# Fitting a minibinder to ribosomal protein uL6

The target is large ribosomal subunit protein uL6: MSRIGRKPVPIPQNVQVEIKDGNCVSVKGPLGQIEKTFSPLLTIKKVDNQIVVERPNDEKFVKALHGLTRALINNMVLGVTQGFEKRLELQGTGYRARVQGNKLVLEVGFSHPVELEIPTGLTVSVQDNTKISVKGIDKELVGQFAAIVRSVRPAEPYKGKGIRYEGEKIRQKAGKAGKK

The starting binder has 66 residues: EEINMSFEEMDIKYYEYIEIPPEERTKEAFEFLLEYLKKRIEIEPNYKDYYRIIKTLYEFWLEENQ

Predicted structure:
């Protein structure tokens, strides 16, 4: 039996957890509040200052669901306490970004600027017109929106022109058929 | 052929697919993600933001994988 699957999720003092009917878990912390409904196959309890997830049996499928549920709840706690962030950078002459109202505006070589609506719950900021920060309490939302931003103009291998994750290695590669 | 899958089984598959970087996903993975999110919205409407994001990523993916 996996120790990670049975490990409780600690509740920090600055976090309030409510487990509502139907396995609806609400987590409130300094950065906000996030709520998610989980499968009734699992039992979710608040015990002392910990969240405990219990499974009805040891079937492979149920063990996977158990581990997933524990991981998702842990991310909710981390999200409302410290948050999640993805950083991107623009490379290329004349490429720039700005935040205008609730939109991220990208000028990255198309005939018109690309405007992306910033989802509710995310904070997007731009430094030096080229460094984009996507922050929020929802790990999935942060990661997937950052992926949209990068997908507008992915950094190309020759000059590195485009949008990349901070620290992402862009190198000349042999392409899809280049490796022997 | 239509295969009935419980919401719990769909949850496992959804989170496996969402961990795959968008550029490495298959067409089938995107279609599953969108199907899951359409059903989830019926229960929790706040999932509309996730649906729009995944749909936008799929549109970019389609342009690159034509």
């Amino acid at each position: 039996m996996s120790r990670i699957g049975r490990k409780p999720v600690p509740i920090p003092q600055n976090v309030q957890v409510e487990i509502k009917d139907g396995n609806c878990v609400s987590v409130k912390g300094p950065l906000g509040q996030i709520e998610k409904t989980f499968s009734p196959l699992l039992t979710i309890k608040k015990v002392d200052n910990q969240i405990v997830v219990e499974r009805p049996n040891d079937e492979k499928f149920v063990k996977a669901l158990h581990g997933l549920t524990r991981a998702l709840i842990n991310n909710m706690v981390l999200g409302v306490t410290q948050g999640f962030e993805k950083r991107l950078e623009l490379q290329g002459t004349g490429y720039r970004a700005r935040v205008q109202g609730n939109k991220l505006v990208l000028e990255v070589g198309f005939s018109h600027p690309v405007e992306l609506e910033i989802p509710t719950g995310l904070t997007v900021s731009v430094q030096d017109n080229t460094k984009i920060s996507v922050k929020g309490i929802d790990k999935e939302l942060v990661g997937q929106f950052a992926a949209i931003v990068r997908s507008v103009r992915p950094a190309e291998p020759y000059k590195g022109k485009g949008i990349r994750y901070e620290g992402e290695k862009i190198r000349q590669k042999a392409g899809k058929a280049g490796k022997k | 052929e239509e295969i009935n899958m419980s919401f719990e089984e769909m949850d496992i598959k959804y989170y496996e697919y969402i961990e795959i970087p968008p550029e490495e996903r298959t067409k089938e993975a995107f279609e599953f993600l969108l199907e899951y999110l359409k059903k989830r919205i019926e229960i929790e409407p706040n999932y509309k933001d996730y649906y729009r994001i995944i749909k936008t990523l799929y549109e970019f993916w389609l342009e690159e994988n034509q």

The site spans two mostly hydrophobic target patches. Binder helix 1 covers the first (F61, A64, L65, L68 and L72), and helix 3 the second (L141, A147 and I148). Around them lie the target's polar K36, T37, S39, D138, E140, Q144 and R150.

Every structure here, and every gain, loss or tie, is computed rather than measured. Each mutant carries swaps in the binder and is compared with the current lead, the best design so far.

## 1. E8I/E44Q

Is E8I/E44Q predicted to make the binder less effective? No, about equally effective. Binder I8 gives up a hydrogen bond to target S39 but touches L41 as well as F61 and L65. Binder Q44 keeps the bonds to target T37 and adds one to the E35 backbone. Gains and losses may cancel, and the starting design stays.

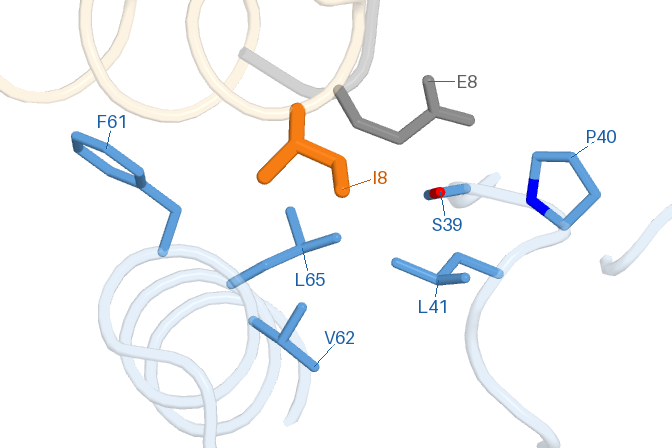
E8I near target S39, L41, F61 and L65, with the old side chain gray, the new one orange and target residues blue. Throughout, dashed lines are the polar contacts of just the one model drawn; only those that persist from model to model count as bonds in the text.

## 2. Y15D/Y50F

True or false: Y15D/Y50F boosts predicted affinity? False; it falls sharply. Binder Y15 lies against target L68 and L72 and hydrogen-bonds to K36, while binder Y50 bonds to target D138. The mutant cannot be placed reliably and is dropped. A charge beside leucines is a plausible cause, though the lost hydroxyl at 50 could contribute.

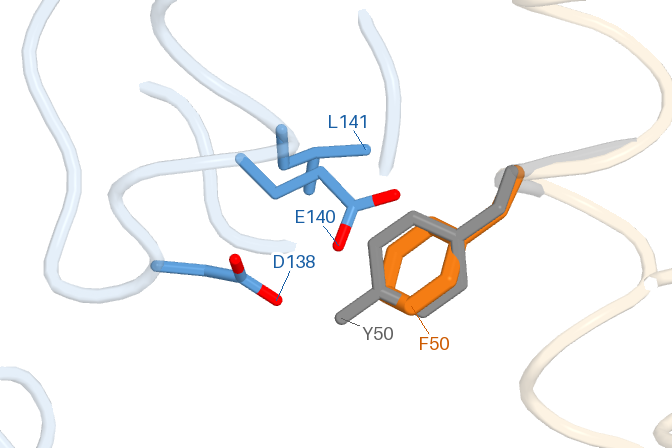
Y50F laid onto the earlier design's pose, beside target D138, E140 and L141.

## 3. R25T

Would you expect R25T to improve, impair or maintain binding? It likely impairs it. Threonine loses the arginine's hydrogen bond to target Q144, and binder I18 and P22 no longer rest on target Q144 and A147. The long arginine may help seat this loop, and it stays.

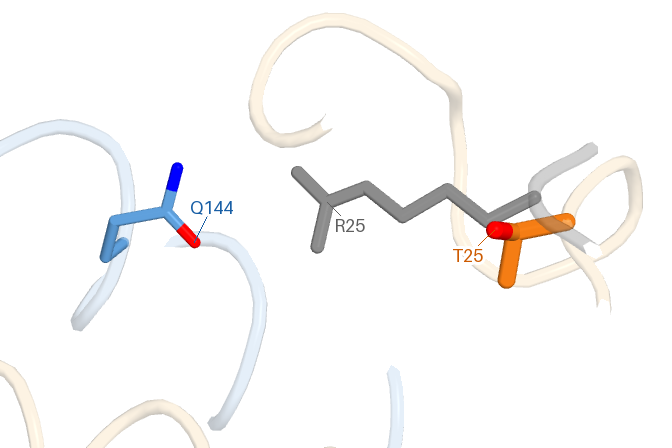
R25T with target Q144.

## 4. L57D

Is modelled binding worse or better with L57D? Worse. Binder L57 covers target A147 and I148; aspartate keeps I148 and hydrogen-bonds to S151, while several other contacts shift. The new bond probably cannot repay the cost of putting a charge on a nonpolar surface. Leucine remains.

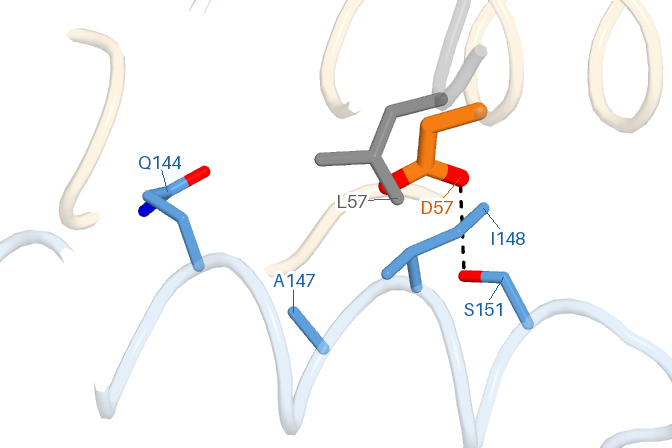
L57D among target Q144, A147, I148 and S151.

## 5. D11E

Would ordering D11E be expected to give us a better binder? Yes, and it becomes the current lead. Binder D11 only grazes target L65 and L68, whereas E11 forms a salt bridge with target K36. One extra methylene apparently brings the same charge within reach of a partner. Elsewhere, binder I43 meets target T37, and binder R25 loses its bond to target Q144.

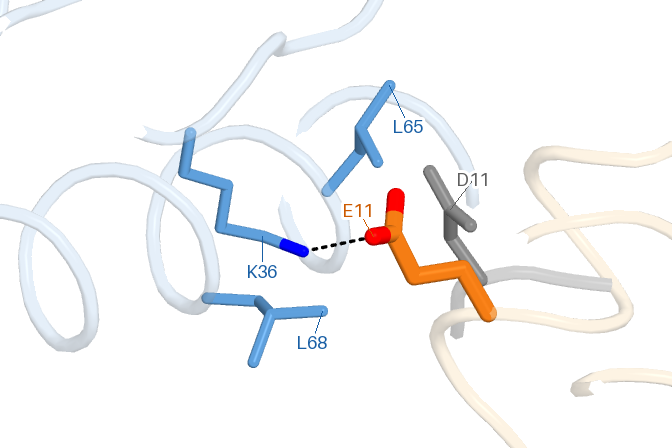
D11E with target K36, L65 and L68.

## 6. I12K/Y14F/I18A/E44N

What is your view: should I12K/Y14F/I18A/E44N make the binder stick better? No, predicted binding is far worse. In the current lead, binder I12 nestles against target F61, A64 and L65, binder Y14 and I18 touch target E140, and binder E44 bonds to the target's T37 backbone. The mutant has no dependable placement and is discarded. Burying lysine at 12 is a reasonable suspect, but four simultaneous swaps prevent a verdict.

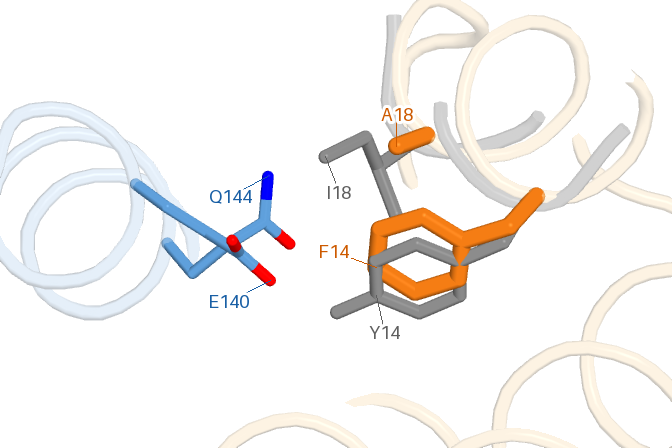
Y14F and I18A laid onto the earlier design's pose, near target E140 and Q144.

## 7. E8D/Y50K

Does E8D/Y50K weaken predicted binding? No, it strengthens it, and both swaps join the current lead. Binder D8 keeps the hydrogen bond to target S39 but leaves L41. Where binder Y50 hydrogen-bonded to target D138, K50 forms salt bridges with D138 and E140. Binder R25 also regains its bond to target Q144. Lysine suits that acidic pair, although neither swap is tested alone.

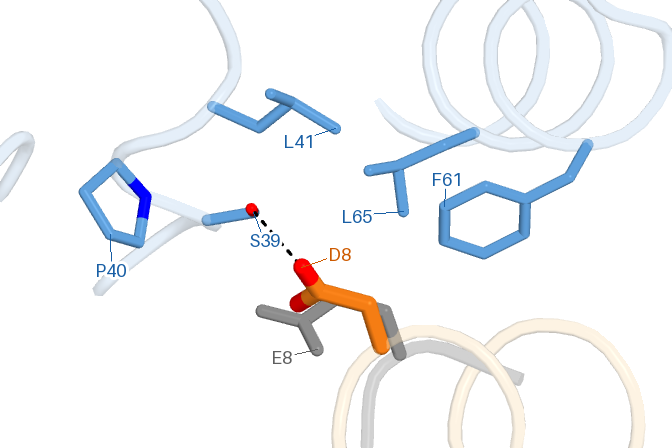
E8D beside target S39, L41, F61 and L65.

## 8. E9K/Y15W

True or false: E9K/Y15W raises computed affinity? False; it stays about level, and neither swap is kept. Binder position 9 touches target F61 with either charge. Binder W15 covers target L68 and L72 as tyrosine does, and leans on E140 instead of hydrogen-bonding to it. An aromatic face seems to matter more than the hydroxyl.

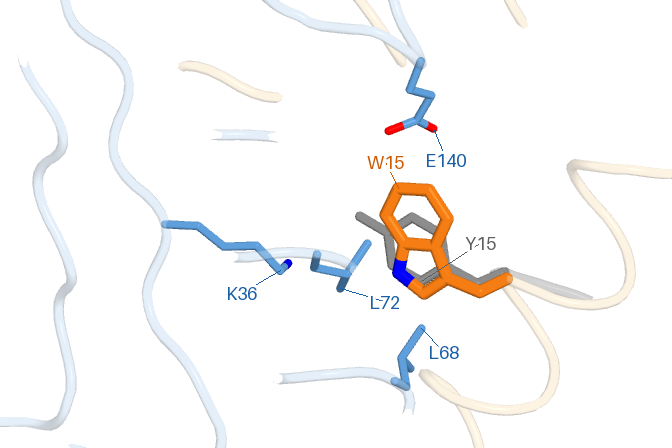
Y15W with target K36, L68, L72 and E140.

## 9. S6T/D49V/I53V/F60I

What is your estimate: does S6T/D49V/I53V/F60I improve, impair or maintain binding? It likely improves it, and all four swaps carry forward. Binder V49 settles against target P119 and L141, which aspartate only skims. Binder V53 trades target L141 and F145 for P119, keeping Q144 and I148. Binder I60 retains target S151 but loses V152, and binder T6 now brushes target F61. Replacing a charge with a nonpolar group at 49 is an appealing explanation, but the credit belongs to the set.

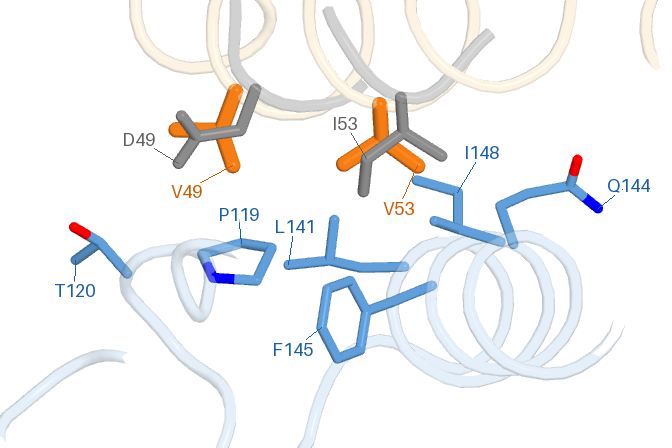
I53V and D49V near target P119, L141, Q144, F145 and I148.

## 10. E9L/R25A/V53L/L57K

Is predicted binding worse or better with E9L/R25A/V53L/L57K? Far worse, so the current lead stands. No trustworthy complex emerges, leaving only the old contacts to reason from. R25A removes the side chain that bonds to target Q144, and L57K brings a charge to target A147 and I148, echoing mutants 3 and 4. The new leucines, at positions facing target F61 and P119, may also play a part.

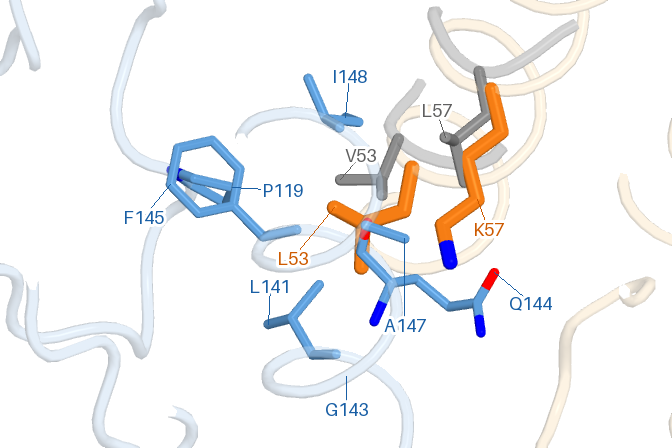
V53L and L57K laid onto the earlier design's pose, among target P119, L141, Q144, A147 and I148.

## 11. Y14F

Should we expect a better binder if we order Y14F? No, an equivalent one, so tyrosine stays. Without its hydroxyl, binder residue 14 loses both its hydrogen bond and its lasting contact with target E140. Binder Y15 now touches that glutamate, perhaps compensating. This swap alone is therefore unlikely to explain mutant 6.

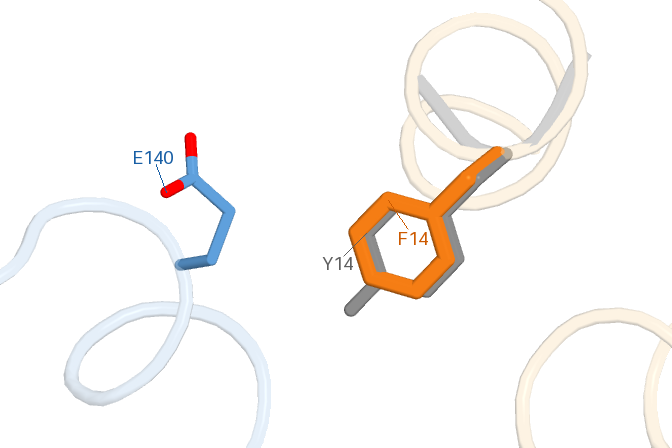
Y14F with target E140.

## 12. D8E/K50H

What do you think: does D8E/K50H make the binder stick better? No, modelled binding stays roughly where it was, and the pair is set aside. Binder E8 regains target L41 and still bonds to S39. Binder H50 replaces the salt bridges with a hydrogen bond to target D138, while touching E140 and L141. A full positive charge at 50 appears optional, at least alongside E8.

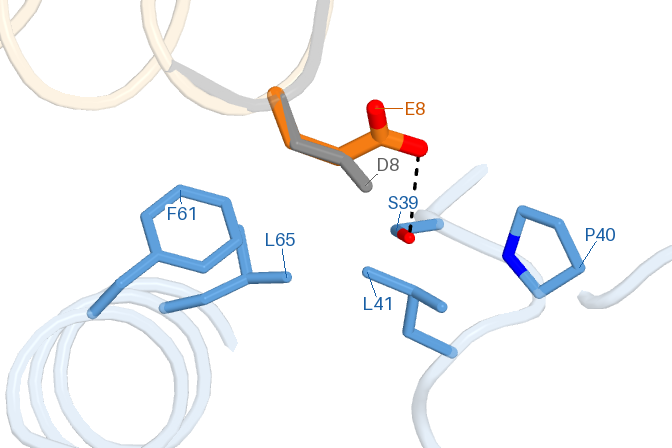
D8E near target S39, L41, F61 and L65.

## 13. I43V

Is I43V predicted to render the binder less effective? No, about equally effective. The shorter valine loses isoleucine's contact with target T37, which suggests that this contact contributes little. The current lead keeps I43.

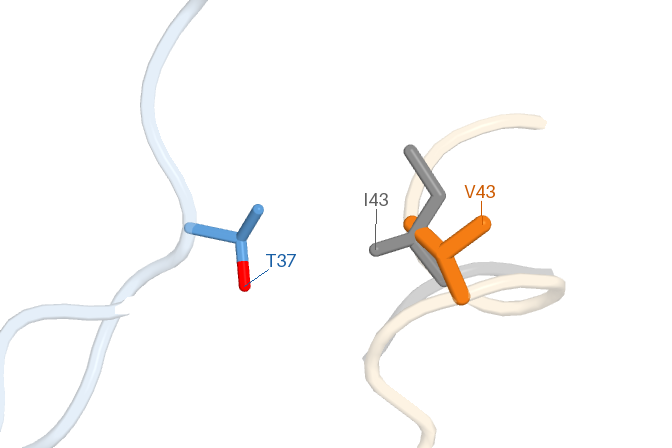
I43V with target T37.

## 14. R40E/I54F

True or false: R40E/I54F increases predicted affinity? False; it drops steeply, and the mutant is rejected. Binder R40 sits near the like-charged target K36 but hydrogen-bonds to the T37 backbone. Glutamate gains a salt bridge with target K36 and loses that backbone bond. Binder F54 touches target Q144 as isoleucine does, while binder Y14 and I18 lose packing against target E140 and Q144. The backbone bond may outweigh the charge pairing, or the bulky ring may disturb its neighbors.

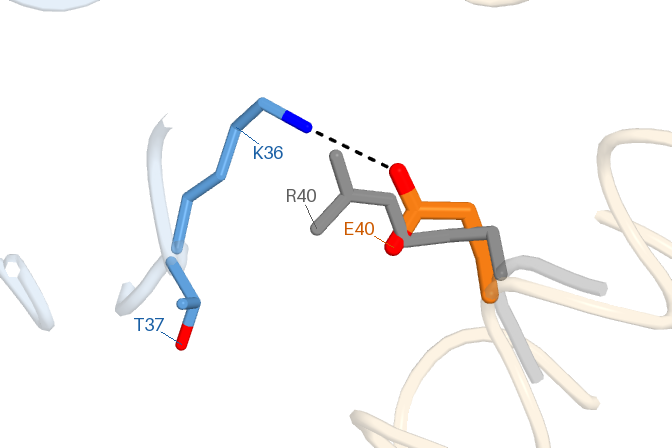
R40E beside target K36 and T37.

## 15. Y15F/I43H/K50M/I60N

Will Y15F/I43H/K50M/I60N improve, impair or maintain binding? It likely maintains it, and the current lead is unchanged. Binder F15 still covers target L68 and L72, while binder H43 lets go of target T37. Binder M50 lacks the salt bridges but lies along target E140, L141 and Q144, and binder N60 turns a contact with target S151 into a hydrogen bond. These positions seem tolerant, though opposing effects could be hidden.

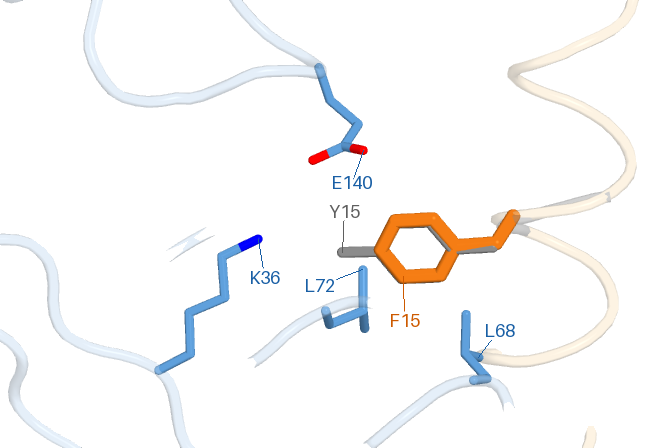
Y15F with target K36, L68, L72 and E140.

## 16. E24Q

Is computed binding worse or better with E24Q? Neither; it is essentially unchanged, and the swap is not kept. This binder loop position makes no lasting target contact as glutamate or glutamine, which probably explains why removing its charge matters so little.

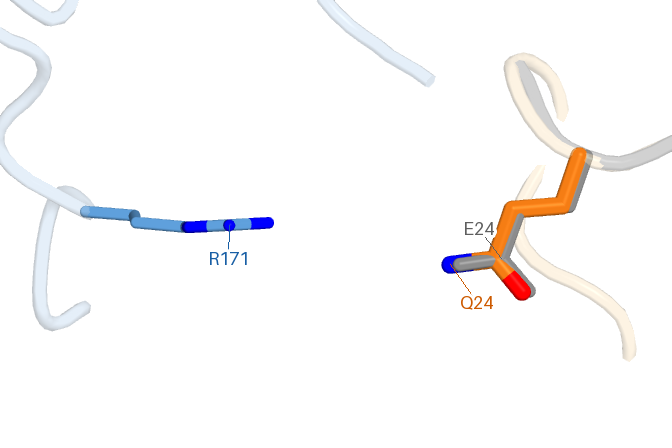
E24Q with target R171.

## What the target wants

The best design carries S6T/E8D/D11E/D49V/Y50K/I53V/F60I: EEINMTFDEMEIKYYEYIEIPPEERTKEAFEFLLEYLKKRIEIEPNYKVKYRVIKTLYEIWLEENQ

It is predicted to bind far better than the start, with a confidently modelled interface.

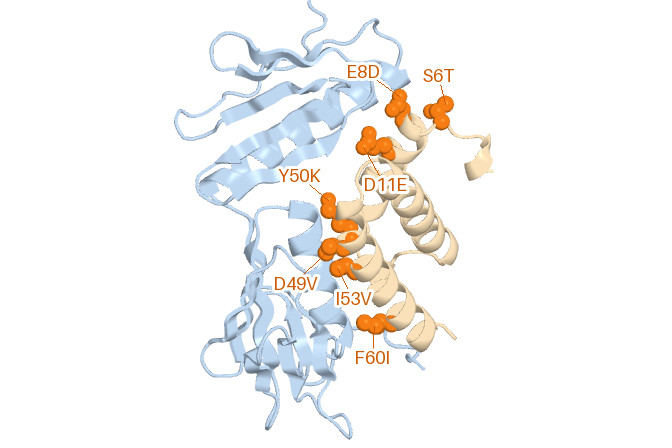
The final complex, with the target pale blue, the binder pale orange and side chains that differ from the start as orange spheres.

The predictions favor nonpolar cover on both target patches. On the first, that means binder I12 over target F61 and L65, and an aromatic ring at binder 15 over target L68 and L72. On the second, it means binder L57 against target A147 and I148 and, on the evidence of a combined mutant, valines at binder 49 and 53 near target P119.

Around the patches, they favor polar side chains with enough reach: binder E11 for target K36, binder R25 for target Q144, and probably binder R40 for the target's T37 backbone. Binder K50 complements target D138 and E140, though histidine and methionine hold level in combination with other swaps. Binder positions 8, 14, 24, 43 and 60 allow some variation.

The predictions argue against shortening binder R25, introducing charge at 57 and, less certainly, introducing it at 12 or 15. They also caution against judging a mutant by one new hydrogen bond or salt bridge, since either can appear in a design whose predicted binding falls.